Editing a nanobody against a bacterial nucleotidyl transferase domain

The target is a bacterial polymerase nucleotidyl transferase domain-containing protein: MKNRYDRFLTDKERKGLQLFSHQLRQLLGDELQEIELFGSKVRGDSDQESDIDILIIVKSKDWRIHEEICGLAADINLDYDCNISPVIYSQEEYGKNRYFRTLFIQYIEREGIPL

The starting nanobody, numbered sequentially along its chain, is: QVQLQESGGGLVQPGGSLRLSCAASGSISSFRIMGWYRQPPGKQREWVATISRYGYTNYADSVKGRFAISRDNAKNTVYLQMNDLKPEDTAVYYCNALRGAVESWGQGTQVTVSS

Modelled complex:
Amino acid sequence: MKNRYDRFLTDKERKGLQLFSHQLRQLLGDELQEIELFGSKVRGDSDQESDIDILIIVKSKDWRIHEEICGLAADINLDYDCNISPVIYSQEEYGKNRYFRTLFIQYIEREGIPL
Amino acid sequence: QVQLQESGGGLVQPGGSLRLSCAASGSISSFRIMGWYRQPPGKQREWVATISRYGYTNYADSVKGRFAISRDNAKNTVYLQMNDLKPEDTAVYYCNALRGAVESWGQGTQVTVSS
């Protein structure tokens, strides 16, 4: 049986996402708190042009970390012809969003799949 | 493809220090993840340290506080400063560079920590 998170991914998307997740953990170590797939690739209402939406929670508010994550995604997107779309929060930012119960947090808590 | 060459290995007594260098044949500025791995005698290659393009660093627990990785993009060189060396640090040390699916390895340099 296929892993639940890759059910609606092409072979290229699966390989790209696996490499992204692996390299992200290498890059960030303990700074990385959470990495989850959400959006149409989880719900199954995607098409071939749909993004691979990835929630990433990190400890720190650091622009360098944001740039590193986005650049990593861009390199892998080019090599694997996929559309990994990082959504990046610090723990503080995510906590504020949870406190105010934003619509986005409600979707993540309902459908997010850990990588 | 960039070629990587390690240097600076050798024989050192416990408690001593060594500085490894990894010189690249071309620009390393596009490699988002560079790092050091080591292969102890009779064991599998294991991760030691990683440095990002913007200087964010991560270390294996076994070397944290004793080793320091740094990166000089102008010199196309990555360094590993190894302090308070222990017999268990004996290994062939390899430099590694990653950009998306592109991966480069050096040939390795021997570090031996012995009385």

All structures and binding effects here come from computer prediction rather than laboratory measurement.

1. Does changing R to Y at position 99, in CDR3, leave less affinity than the starting design, our first reference? Prediction: yes, far less. R99 only grazes the target's D75 and D79, yet with tyrosine the model finds no reliable way to seat the binder. A positive charge near these acids may matter more than the slight contact suggests.

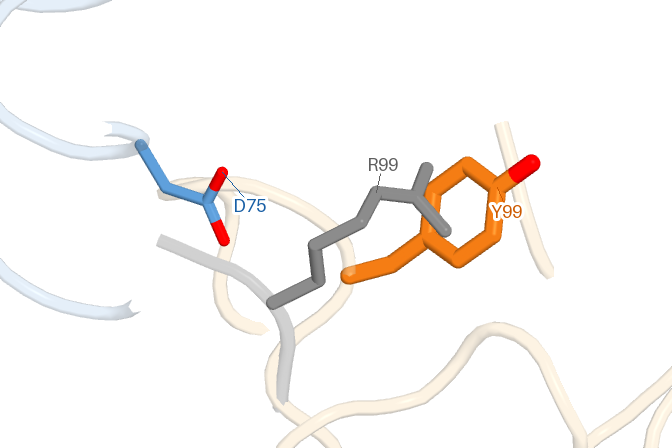
R to Y at position 99 near target D75, with the old side chain gray, the new one orange and target residues blue. Only one of the repeated predictions is pictured each time, with dashes for its possible hydrogen bonds; some don't hold up in repeat predictions, and the text doesn't count them.

2. True or false: R to H at position 53, in CDR2, costs some binding. Prediction: false; binding improves, and this variant becomes the reference. Both residues hydrogen-bond to the target's E68 through their backbone, so the contacts do not explain the gain.

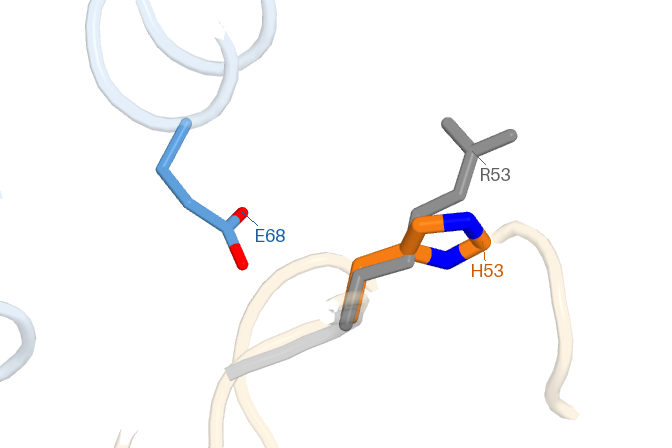
R to H at position 53, with target E68.

3. What is the verdict on R to Y at position 32, in CDR1, with Y to R at position 56, in CDR2? Prediction: unfavorable, with weaker binding. R32 lies against the target's G71 and forms a salt bridge with D75, whereas neutral Y32 makes no lasting contact. Position 56 trades packing on target I65 for a salt bridge with E68, while the binder's S52 and H53 lose contacts. Either edit could be responsible.

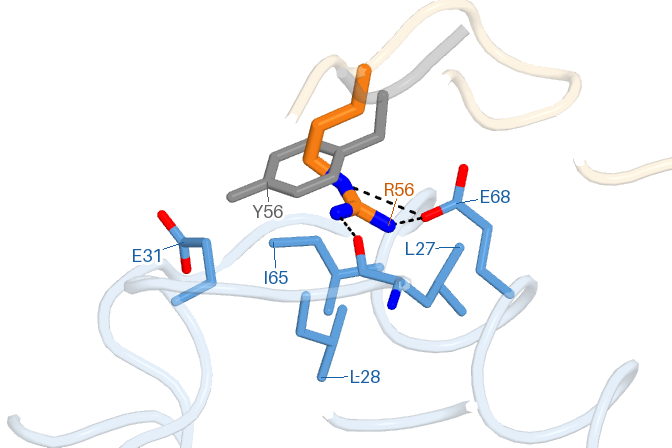
Y to R at position 56, with target L27, I65 and E68.

4. Is R to Y at position 32, with L to A at position 98 in CDR3, affinity-enhancing or affinity-reducing? Prediction: reducing. Y32 again gives up the target's G71 and D75, and the short alanine scarcely reaches Q23, where leucine packs. The binder's R99 picks up a salt bridge to D75, apparently without making up the difference. Both variants with Y32 lose ground, which suggests a need for arginine without isolating it.

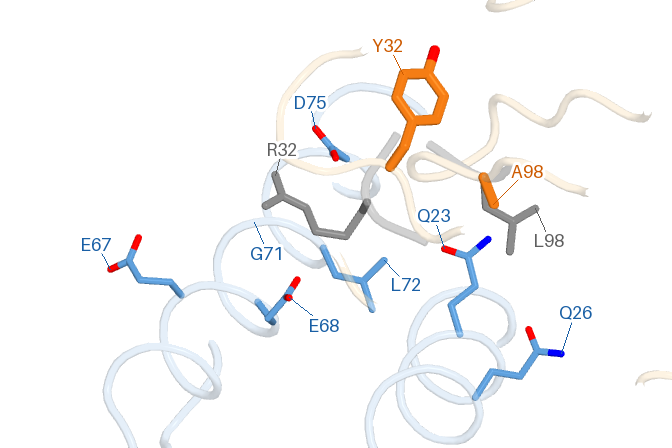
R to Y at position 32 and L to A at position 98, with target Q23, G71 and D75.

5. Does Y to L at position 54, in CDR2, with L to P at position 98, retain less affinity than the reference? Prediction: yes, less. L54 keeps its hold on the target's E68 but loses tyrosine's packing on W63 and R64. P98 hardly meets target Q23, and the binder's G100 loses its backbone hydrogen bond to that residue. Proline restricts the backbone and may distort CDR3.

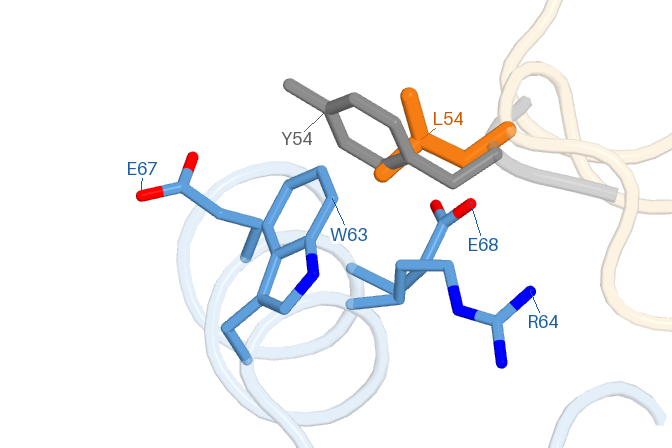
Y to L at position 54, with target W63, R64 and E68.

6. True or false: Y to L at both positions 54 and 56 costs binding. Prediction: false; binding strengthens, and both edits enter the reference. Here L54 keeps all of tyrosine's contacts, while L56 packs on the target's R64 and E68 as well as I65. A compact aliphatic side chain may fit this helix better than a ring. Since L54 appears here too, proline becomes the likelier culprit in variant 5.

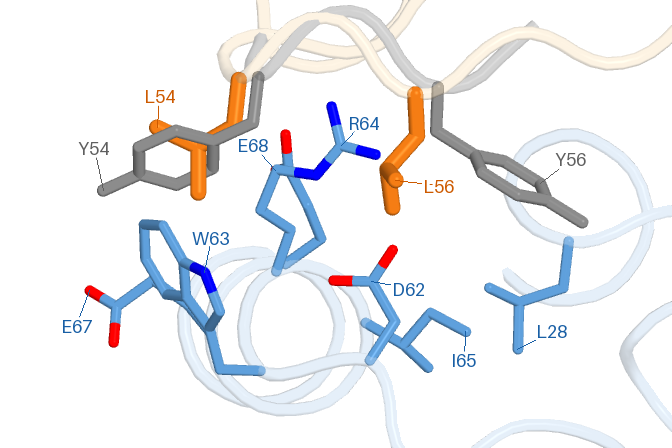
Y to L at positions 54 and 56, with target W63, R64, I65 and E68.

7. How does binding fare with I to M at position 33 in CDR1, plus S to G at position 52 and L to V at position 54 in CDR2? Prediction: it is stronger, and all three edits carry forward. Long, flexible M33 adds the target's Q26 and L72 to isoleucine's Q23 and L27. G52 gives up serine's hydrogen bond to target E68, and V54 exchanges W63 for E67. The binder's G55 now bonds to E68 through its backbone, and framework-adjacent T50 bonds to Q26. The loop may be settling differently, but no single edit can take the credit.

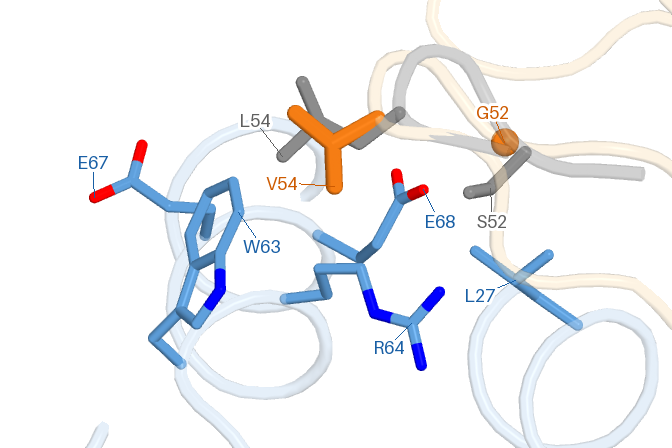
L to V at position 54 and S to G at position 52, with target L27, R64, E67 and E68.

8. Should N to S at position 58, in CDR2, raise or lower affinity? Prediction: lower it. N58 hydrogen-bonds to the backbone of the target's Q26, and serine bonds to the backbones of both Q26 and L27. The contacts leave the loss unexplained, though asparagine's longer amide may offer better geometry.

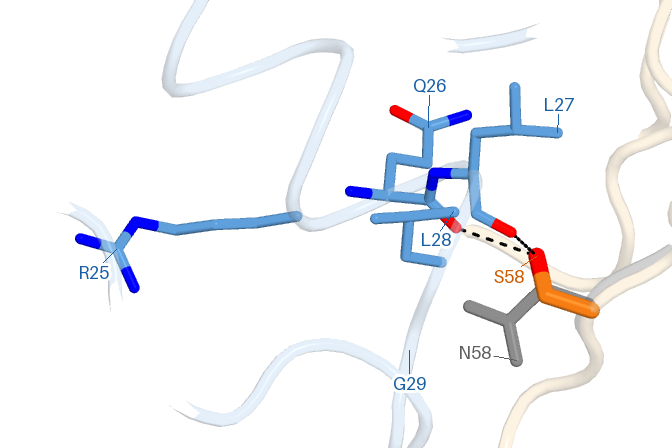
N to S at position 58, with target Q26 and L27.

9. Does V to L at position 54 leave less affinity than the reference? Prediction: no, about the same, so valine stays. Both pack on the target's R64, E67 and E68 and keep the backbone bond to E68. The binder's G55 and L56 lose their bonds to E68 at no evident cost. Valine is therefore unlikely to explain the gain in variant 7.

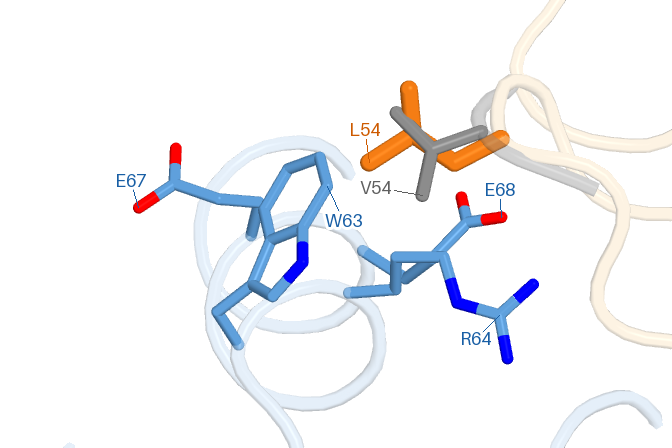
V to L at position 54, with target R64, E67 and E68.

10. True or false: N to S at position 58, with A to N at position 101 in CDR3, costs binding. Prediction: true, binding weakens. S58 repeats its bonds to the target's Q26 and L27, and the binder's L56 loses its packing on L27. N101, like alanine, packs on target D79 and Y80 and makes a backbone bond to D79. Serine alone is already unfavorable and could account for the result.

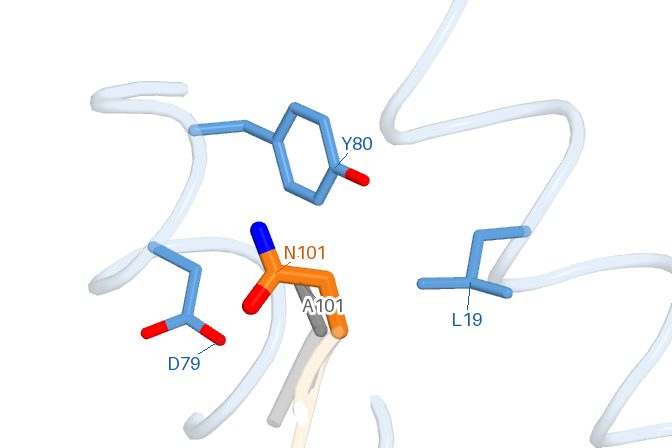
A to N at position 101, with target D79 and Y80.

11. What is the verdict on V to L at position 54, L to T at position 98 and V to G at position 102? Prediction: indifferent, so the reference stands. L54 matches valine's contacts, while CDR3 positions 98 and 102 only brush the target's Q23 and D79, before and after. The binder's R99 gains a salt bridge to D75 as R32, M33 and G55 each lose a contact. In this reference, position 98 seems not to need leucine.

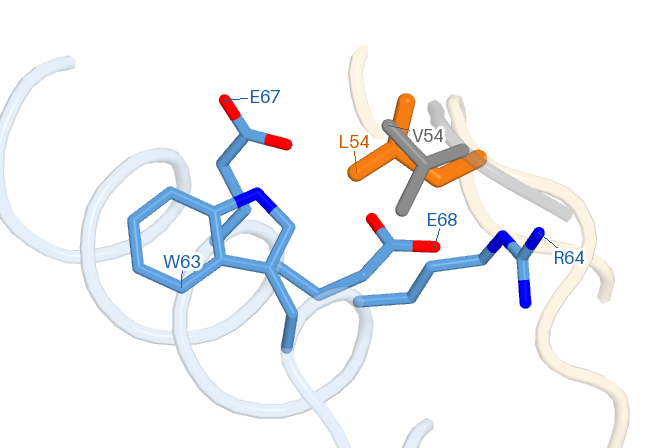
V to L at position 54, with target W63, R64, E67 and E68.

12. Is M to L at position 33 affinity-enhancing or affinity-reducing? Prediction: neither, and methionine stays. Leucine loses the target's Q26 but still packs on Q23, L27 and L72. Covering the two target leucines with a hydrophobic side chain may be what counts.

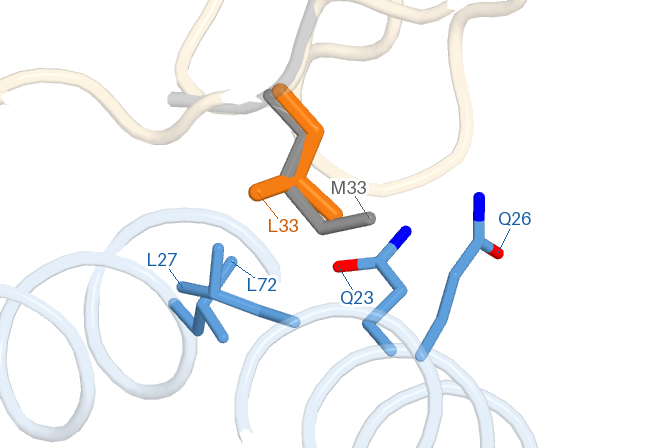
M to L at position 33, with target Q23, Q26, L27 and L72.

13. Do H to K at position 53, V to L at position 54 and G to S at position 55 together leave less affinity? Prediction: no, about the same, and none is adopted. K53 and L54 keep their backbone bonds to the target's E68. S55 and L56 lack theirs, and the binder's M33 slips off L27. The bonds from positions 55 and 56 again look dispensable.

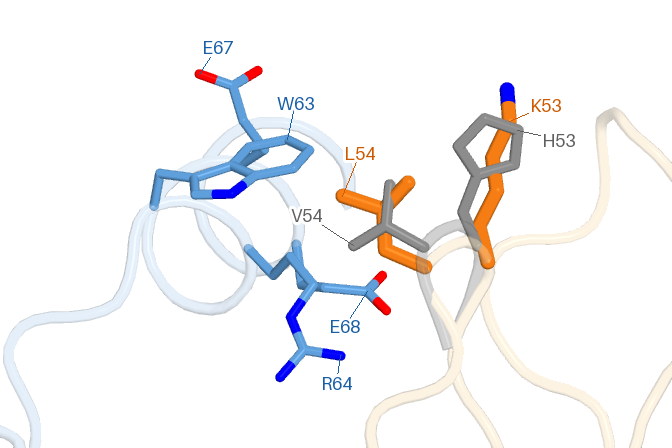
V to L at position 54 and H to K at position 53, with target R64, E67 and E68.

14. True or false: V to G at position 102 costs binding. Prediction: false; binding is essentially retained, and the reference is unchanged. Either residue only skims the target's D79, so removing the side chain probably sacrifices little.

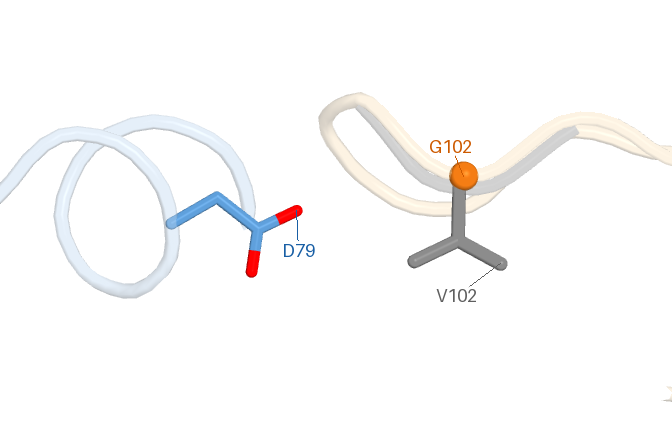
V to G at position 102, with target D79.

15. What is the verdict on M to I at position 33 with G to Q at position 100, in CDR3? Prediction: strongly unfavorable, with much weaker binding. I33 keeps only the target's Q23. Q100 bonds to and packs on D79, abandoning glycine's backbone bond to Q23, and the binder's W47 and T50 both lose Q26. Earlier references accommodate I33, so glutamine may be displacing the binder, although neither edit is tested alone.

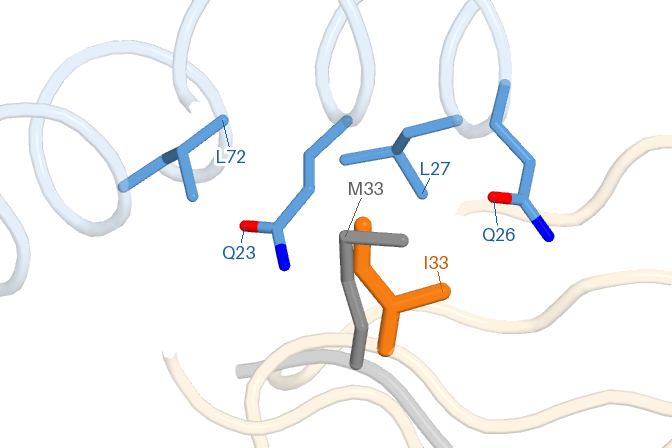
M to I at position 33, with target Q23, Q26, L27 and L72.

16. Would G to K at position 55 with T to E at position 57, both in CDR2, enhance or reduce affinity? Prediction: neither, so the reference holds. K55 keeps the backbone bond to the target's E68 and adds one to R64, while position 57 remains at the fringe of L27. Neither new charge forms a salt bridge, which may be why little changes.

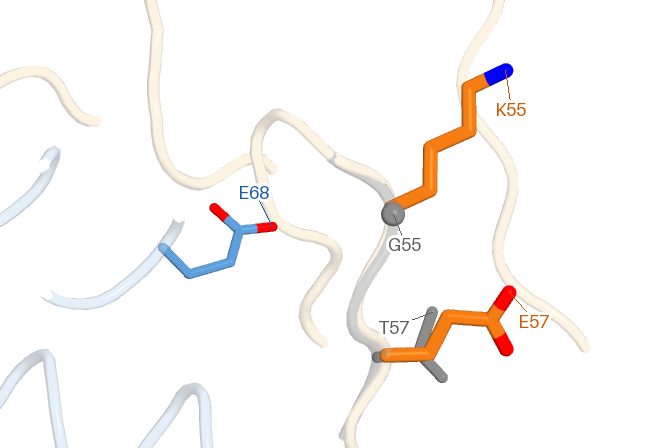
G to K at position 55 and T to E at position 57, with target E68.

The best design is variant 7, predicted to bind far better than the start. It carries M33, G52, H53, V54 and L56: QVQLQESGGGLVQPGGSLRLSCAASGSISSFRMMGWYRQPPGKQREWVATIGHVGLTNYADSVKGRFAISRDNAKNTVYLQMNDLKPEDTAVYYCNALRGAVESWGQGTQVTVSS

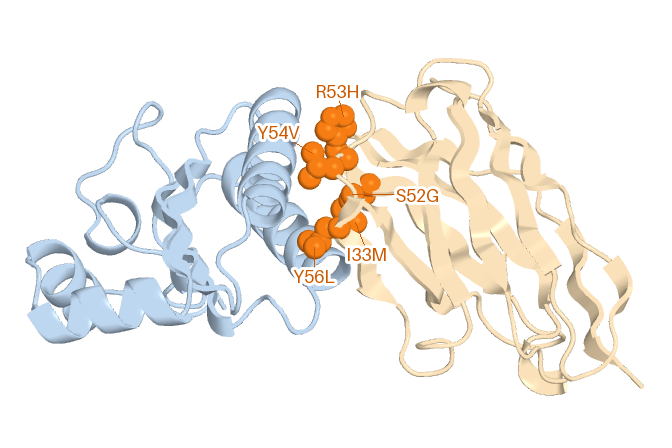
The final complex, with the target pale blue, the binder pale orange and side chains that differ from the start as orange spheres.

What does this target want from a binder? The predictions favor arginine at position 32 to pair with the target's D75, and methionine or leucine at position 33 to cover L27 and L72. In CDR2 they favor a backbone that hydrogen-bonds to target E68, especially from positions 53 and 54, with histidine over arginine at 53. Valine or leucine suits position 54, and leucine at 56 packs on target L27 and I65. The binder's Y37, W47, T50 and N58 gather around target Q26, while G100 and A101 reach Q23, D79 and Y80.

The predictions argue against tyrosine in place of R99 and serine in place of N58. Tyrosine at 32, proline at 98 and glutamine at 100 are also suspect, though each appears only alongside another edit. Positions 55, 57 and 102 tolerate the changes tried, with no predicted gain.